The target was an anti-sigma factor antagonist from Streptomyces.

Target sequence: MTTHEGVPVVRLHGDLDEENVHDLDRLLAAAAAEGSTRTVVDLSRAHFVDSSVLHALLDAHAAHERAGAVLVLAGPLHVPVRRLFEVTGTAPAFRMADSLEAAITW

Starting nanobody, numbered sequentially along its chain: EVQLVESGGGVVQPGGSLRLSCAASGFTSSDTIDYWYRQAAGIERELIATILWFGWTNYVDSVKGRFTISRDNSENTMYLQMNSLRAEDTGLYYCARIPMEDVDVKYWGQGTLVTVSS

Modelled complex:
Amino acid sequence: MTTHEGVPVVRLHGDLDEENVHDLDRLLAAAAAEGSTRTVVDLSRAHFVDSSVLHALLDAHAAHERAGAVLVLAGPLHVPVRRLFEVTGTAPAFRMADSLEAAITW
Amino acid sequence: EVQLVESGGGVVQPGGSLRLSCAASGFTSSDTIDYWYRQAAGIERELIATILWFGWTNYVDSVKGRFTISRDNSENTMYLQMNSLRAEDTGLYYCARIPMEDVDVKYWGQGTLVTVSS
């Protein structure tokens, strides 16, 4: 996790597994709990998002909403990732930006 | 071989409740996206509720707070609990499923009729 202009950014690369998901869960939950007003998850380098990662992102979204914060997903999304959000019907549940810069300034 | 079968439809008074069931068979994995749709006469089929295999749910505004989608993976069955029914809820209710192993294939049930008569 890095910080860009005061905004925490978590970048995801390649194919994520369940061990990475547990670390992602903790990191996103900590950002929400510590009063960060915005957290960005950069998906532009993710080639595949599995069911475990989708679950973690939805949990993090809910946690940010409860804390009065926002979670923003940054694209552009690779086709398999975009398809997953579309098929599950979860795309409207997330705040999505077309780029990391747009997500940071949400 | 793959099959979804709805049951539980019927006639109910406004303000009443019904519980719909959708029994699934022939699927190789429980990692599925499950849906309830409804279709009133002269209207296109409308998605009303979604549930993922780990319990995440979403609803259209018109049913939020009144309808609850759920699933029992041990029984391979999904449910729609419909409370505070209104005349506008009348229609044919379908369950649908997309398995995660092949997201291009959507399976449909035959539908069960719900009539809310005043």
């Amino acid at each position: 996790m890095t910080t860009h202009e005061g905004v925490p950014v978590v970048r995801l690369h390649g194919d994520l597994d369940e061990e990475n998901v547990h670390d992602l869960d903790r990191l996103l939950a900590a950002a929400a709990a510590e009063g960060s007003t915005r957290t960005v998850v950069d998906l532009s380098r993710a080639h595949f998002v599995d069911s475990s990662v989708l679950h973690a992102l939805l949990d993090a979204h809910a946690a940010h909403e409860r804390a009065g914060a926002v979670l923003v997903l940054a694209g552009p999304l690779h086709v398999p990732v975009r398809r997953l959000f579309e098929v599950t019907g979860t795309a409207p549940a997330f705040r999505m930006a077309d780029s990391l810069e747009a997500a940071i300034t949400w | 071989e793959v099959q979804l079968v709805e049951s539980g439809g019927g006639v109910v008074q406004p303000g009443g409740s019904l519980r719909l069931s959708c029994a699934a068979s022939g699927f190789t994995s429980s990692d599925t996206i499950d849906y309830w749709y409804r279709q009133a006469a002269g209207i296109e089929r409308e998605l009303i509720a979604t549930i993922l295999w780990f319990g995440w749910t979403n609803y259209v505004d018109s049913v939020k707070g009144r309808f609850t989608i759920s699933r029992d993976n041990s029984e391979n069955t999904m449910y729609l609990q419909m409370n505070s029914l209104r005349a506008e809820d009348t229609g044919l209710y379908y369950c649908a499923r997309i398995p995660m192993e092949d997201v291009d294939v959507k399976y449909w049930g035959q539908g069960t009729l719900v009539t809310v008569s005043s």

Every structure and binding effect described here was predicted by computation, and none was measured.

## Positions 56 and 104

The first mutant changed the binder's tryptophan 56 to histidine and aspartate 104 to arginine, and the modelled interface deteriorated. Trp56, in CDR2, had rested against target Leu58, Gly89 and Thr90, while Asp104, in CDR3, had formed a salt bridge with target Arg83. No reliable pose emerged, but a smaller ring and charge repulsion were both plausible costs.

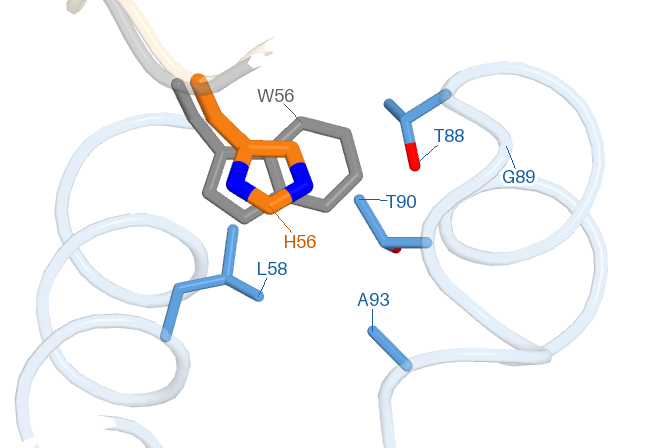
Tryptophan 56 (gray) to histidine (orange), with target residues including Leu58, Gly89 and Thr90 in blue. Each close-up shows one of several predicted models, with close polar atoms joined by dashes; the description keeps to bonds found in a majority of the models.

## Positions 31 and 52

Changing aspartate 31 to glutamate and leucine 52 to tryptophan was predicted to be damaging. Asp31, in CDR1, had grazed target Ser51, and Leu52, in CDR2, had met target Thr88. Tryptophan may have been too bulky, though the mutant's placement was uncertain.

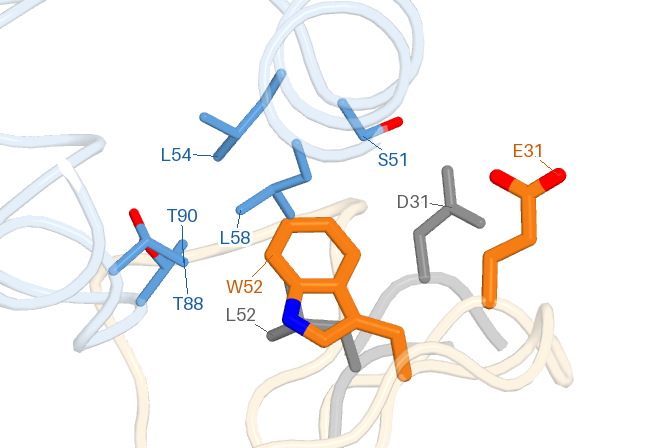
Leucine 52 to tryptophan and aspartate 31 to glutamate, with target Ser51 and Thr88.

## Positions 54 and 100

With phenylalanine 54 to leucine and methionine 100 to glutamine, the binder underperformed the start in silico. Phe54, in CDR2, had covered target His55 and Leu58, and Met100, in CDR3, had touched target Leu84. Either edit could have cost hydrophobic packing, but no dependable pose showed which.

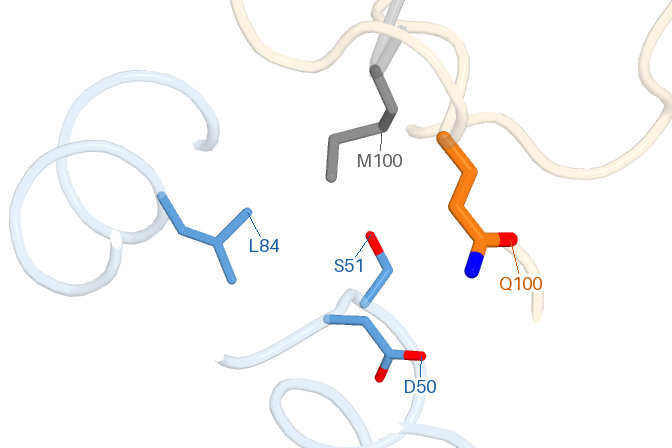
Methionine 100 to glutamine, with target Asp50, Ser51 and Leu84.

## Positions 103 and 104

Next came valine 103 to isoleucine and aspartate 104 to glutamate. The modelled interface improved, making this the running best. In CDR3, Val103 had contacted target Val87, whereas the larger isoleucine also reached Arg83 and Leu84. Glu104 kept the salt bridge, although binder Leu52 lost target Thr88. Broader packing may have helped, but the edits were not tested separately.

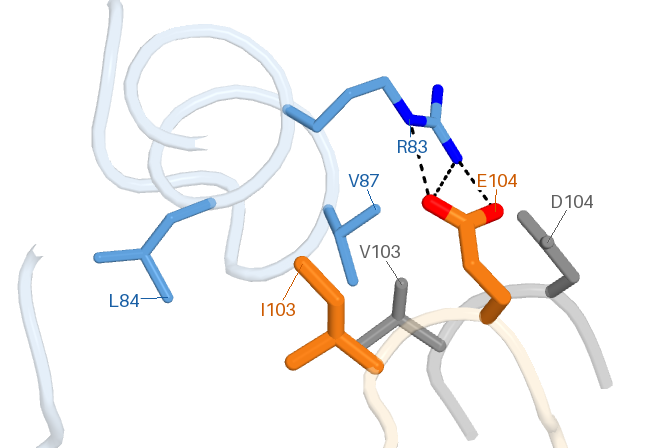
Valine 103 to isoleucine and aspartate 104 to glutamate, with target Arg83, Leu84 and Val87.

## Positions 56 and 100

Changing tryptophan 56 to valine and methionine 100 to leucine made the modelled interaction much weaker. In the running best, Trp56 lay against target Leu58, Thr90 and Ala93, and Met100 against target Ser51 and Leu84. The mutant could not be placed reliably, so loss of the broad ring remained only a possible cause.

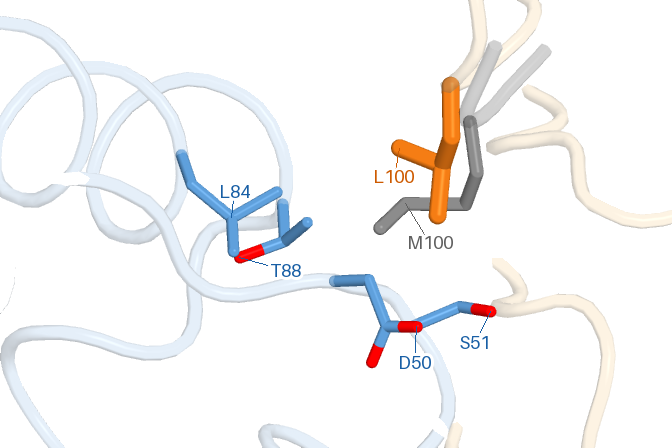
Methionine 100 to leucine, with target Ser51, Leu84 and Thr88.

## Position 100

On its own, methionine 100 to asparagine was predicted to be damaging. The new contacts were uncertain, but a short, polar amide was probably a poor substitute for methionine's flexible, nonpolar reach toward target Ser51 and Leu84.

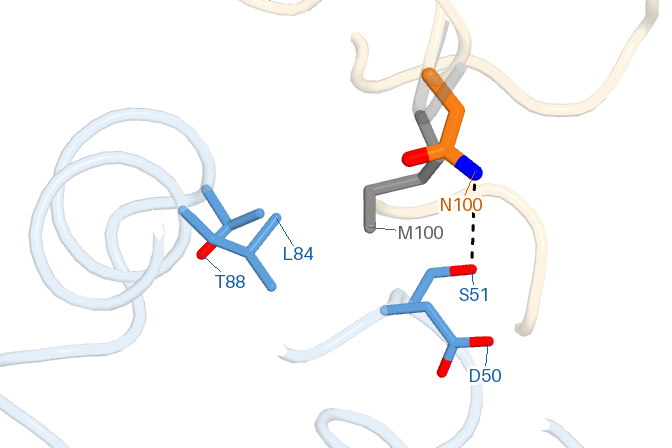
Methionine 100 to asparagine, with target Ser51 and Leu84.

## Positions 31 and 54

After aspartate 31 to arginine and phenylalanine 54 to glutamine, the modelled interface deteriorated sharply. Asp31 had hydrogen-bonded to target Ser51, and Phe54 had leaned on target His55 and Leu58. Reversing a charge and removing a ring put both patches at risk, and no convincing pose was found.

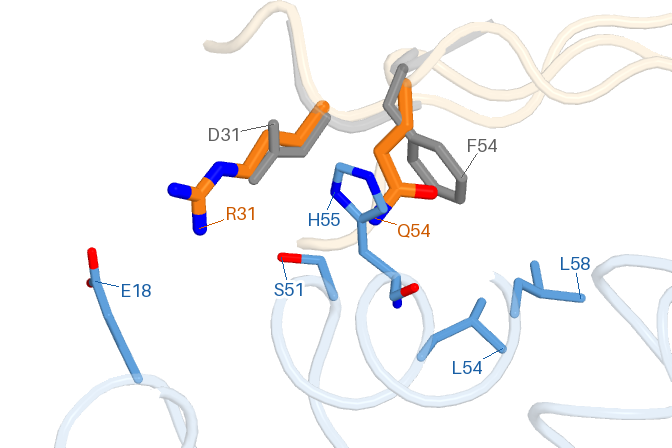
Phenylalanine 54 to glutamine and aspartate 31 to arginine, overlaid on the earlier pose, with target Ser51, His55 and Leu58.

## Position 98

The mutant carrying isoleucine 98 to proline underperformed badly in silico. Ile98, in CDR3, had touched target Val87. Proline restricts the backbone and lacks an amide hydrogen, so it may have distorted the loop, although there was no trustworthy pose to confirm this.

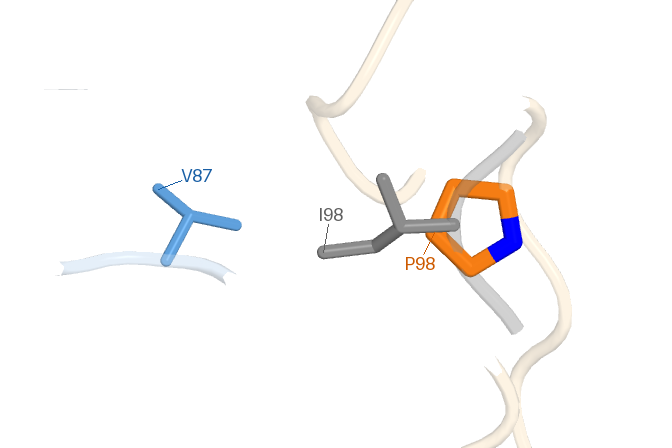
Isoleucine 98 to proline, with target Val87.

## Positions 53 and 99

Tryptophan 53 to tyrosine with proline 99 to aspartate was predicted to be advantageous, and both edits were carried forward. In CDR2, Trp53 had pressed against target Ser51, which tyrosine only brushed. Position 99, in CDR3, made no lasting contact before or after. Elsewhere, binder Ile33 gained target Val87 and binder Leu52 regained target Thr88, suggesting an indirect benefit from loop adjustment.

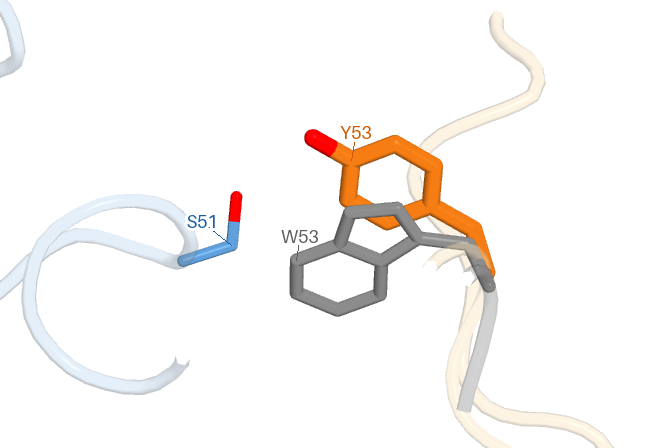
Tryptophan 53 to tyrosine, with target Ser51.

## Position 53

With tyrosine 53 to proline, the modelled interaction got stronger, giving a new running best. Both residues merely skimmed target Ser51, but the binder's neighbouring Phe54 now packed against that serine. Proline may have shaped CDR2 so that the ring sat better.

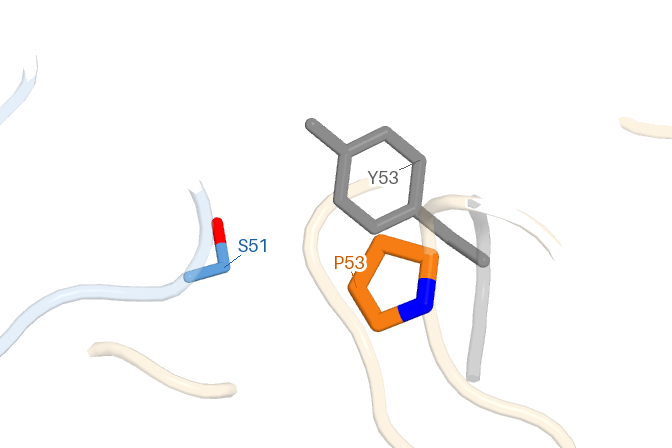
Tyrosine 53 to proline, with target Ser51.

## Positions 35 and 52

Changing tyrosine 35 to phenylalanine and leucine 52 to phenylalanine was predicted to be highly damaging. Tyr35, in CDR1, had hydrogen-bonded to the backbone of target Val87, and phenylalanine lacks the necessary hydroxyl. A ring at 52 might also have crowded target Thr88, where leucine had fitted. The pose was too uncertain to separate these explanations.

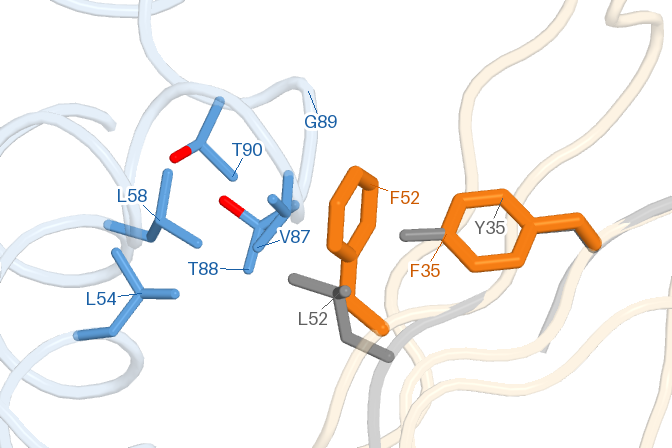
Leucine 52 and tyrosine 35 each to phenylalanine, overlaid on the earlier pose, with target Val87 and Thr88.

## Position 33

With isoleucine 33 to leucine, the mutant underperformed the running best in silico. Both side chains reached from CDR1 to target Val87 and Thr88, so the contacts did not explain the difference.

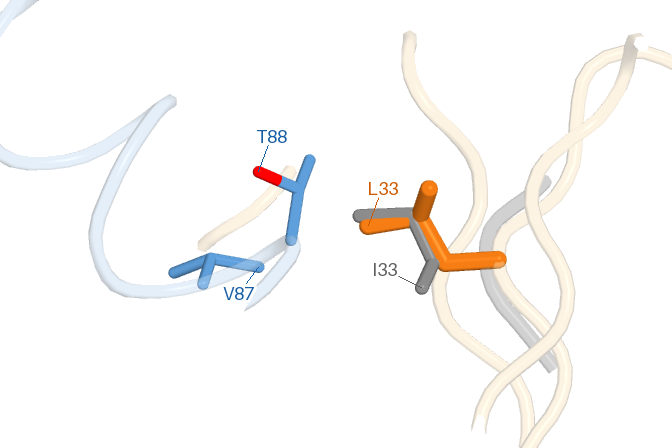
Isoleucine 33 to leucine, with target Val87 and Thr88.

## Positions 31 and 54 again

Aspartate 31 to asparagine and phenylalanine 54 to histidine together left the modelled interaction far weaker. Asn31 preserved the hydrogen bond to target Ser51. However, Phe54 had spanned target Ser51, Leu54, His55 and Leu58, and histidine retained only His55. Binder Ile33 also lost target Val87. The smaller, more polar ring seemed the likelier cause.

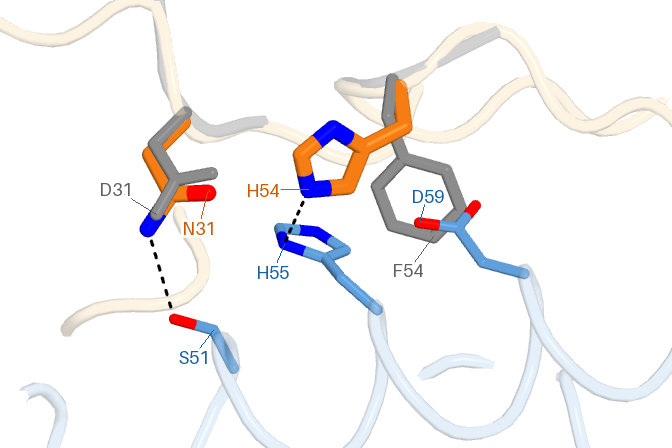
Phenylalanine 54 to histidine and aspartate 31 to asparagine, with the old binder overlaid on the new pose beside target Ser51, His55 and Asp59.

## Positions 33 and 54

When isoleucine 33 to leucine was paired with phenylalanine 54 to tyrosine, the modelled interface deteriorated greatly. Leu33 kept target Val87 and Thr88, and binder Pro53 gained target Ser51. Tyr54 met target Ser51, Ser52 and His55 but left both leucines. Since Leu33 alone had cost less, tyrosine probably added harm, perhaps because its hydroxyl suited that nonpolar patch poorly.

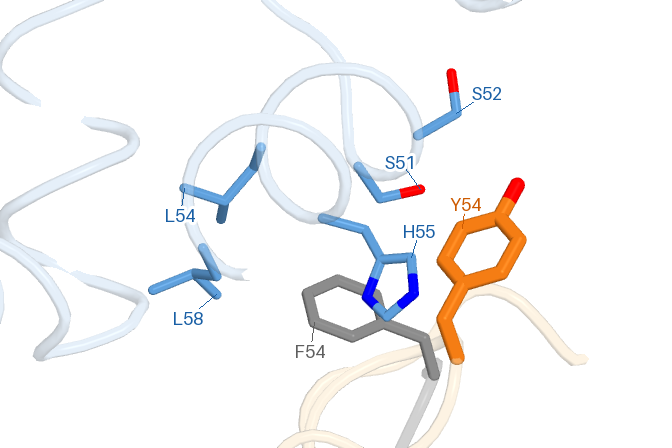
Phenylalanine 54 to tyrosine, with target Ser52, Leu54, His55 and Leu58.

## Positions 54 and 100 again

The mutant combining phenylalanine 54 to tyrosine with methionine 100 to threonine underperformed by a wide margin in silico. Tyr54 again traded the target's Leu54 and Leu58 for Ser52. The shorter Thr100 gave up methionine's contact with target Ser51, and binder Ile33 lost target Val87. Both edits may have contributed.

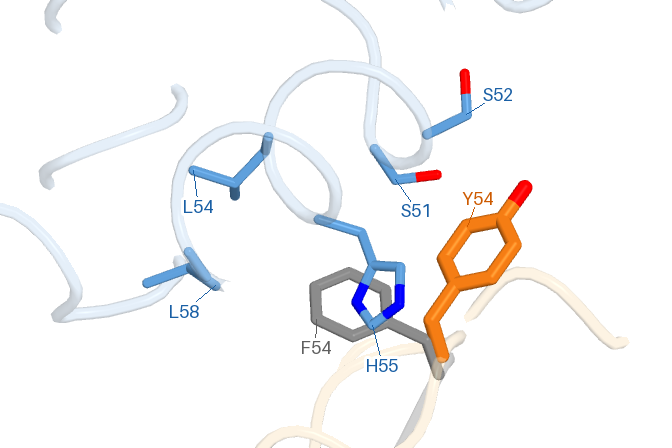
Phenylalanine 54 to tyrosine, with target Ser51, Ser52, Leu54, His55 and Leu58.

## Position 103

Changing isoleucine 103 to tyrosine made the modelled interaction weaker. Tyrosine stayed against target Arg83 and Val87 and even added a hydrogen bond to the backbone of target Pro80. These contacts left the decline unexplained: an extra bond did not guarantee a better prediction.

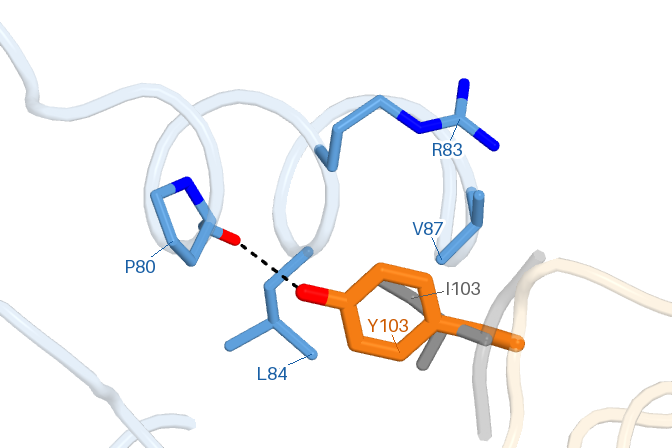
Isoleucine 103 to tyrosine, with target Pro80, Arg83 and Val87.

## Position 54

By itself, phenylalanine 54 to leucine was predicted to be severely damaging. The new leucine touched target Ser52 and His55, with a backbone hydrogen bond to the latter, but lost target Ser51, Leu54 and Leu58. Binder Leu52 and Pro53 picked up target Leu54 and Ser51, respectively, while binder Ile33 lost target Val87. Hydrophobicity alone apparently could not replace the flat phenyl ring.

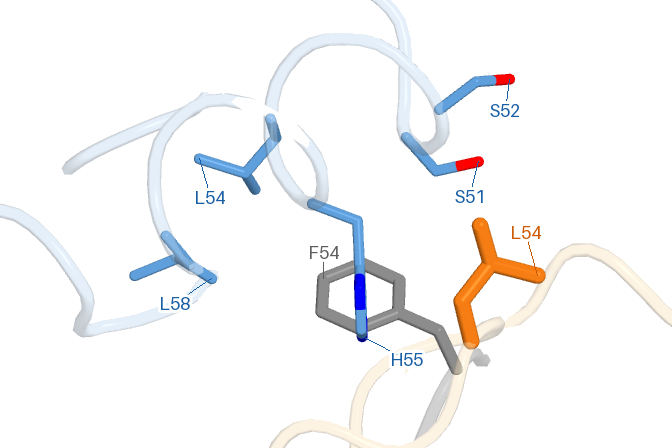
Phenylalanine 54 to leucine, with target Ser52, Leu54, His55 and Leu58.

## What the predictions favored

The best design combined valine 103 to isoleucine, aspartate 104 to glutamate, proline 99 to aspartate and, by way of tyrosine, tryptophan 53 to proline. It far outperformed the start in silico, with a confidently predicted interface.

Final sequence: EVQLVESGGGVVQPGGSLRLSCAASGFTSSDTIDYWYRQAAGIERELIATILPFGWTNYVDSVKGRFTISRDNSENTMYLQMNSLRAEDTGLYYCARIDMEDIEVKYWGQGTLVTVSS

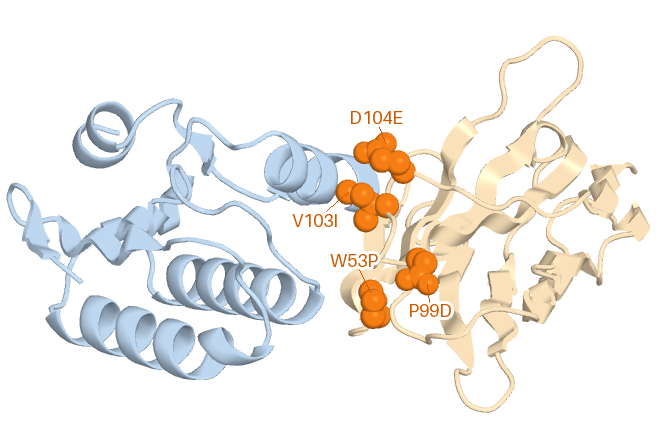
The final complex, with the target pale blue, the binder pale orange and side chains that differ from the start as orange spheres.

Against the target helix bearing Ser51, Leu54, His55 and Leu58, the predictions favored phenylalanine at binder position 54, with Trp56 alongside reaching target Leu58, Gly89 and Thr90. Proline was preferred at 53, seemingly for loop shape. Binder Asp31 offered target Ser51 a hydrogen bond, and Met100 a long, nonpolar side chain.

Around target Val87 and Thr88, they favored the binder's aliphatic Ile33, Leu52 and Ile103, plus the hydroxyl of Tyr35. An acidic residue at 104 paired with target Arg83.

Single edits argued against leucine at 33 or 54, proline at 98, asparagine at 100 and tyrosine at 103. Paired edits suggested, less firmly, avoiding polar groups at 54, smaller residues at 56, aromatic bulk at 52, loss of the hydroxyl at 35 and positive charge at 104.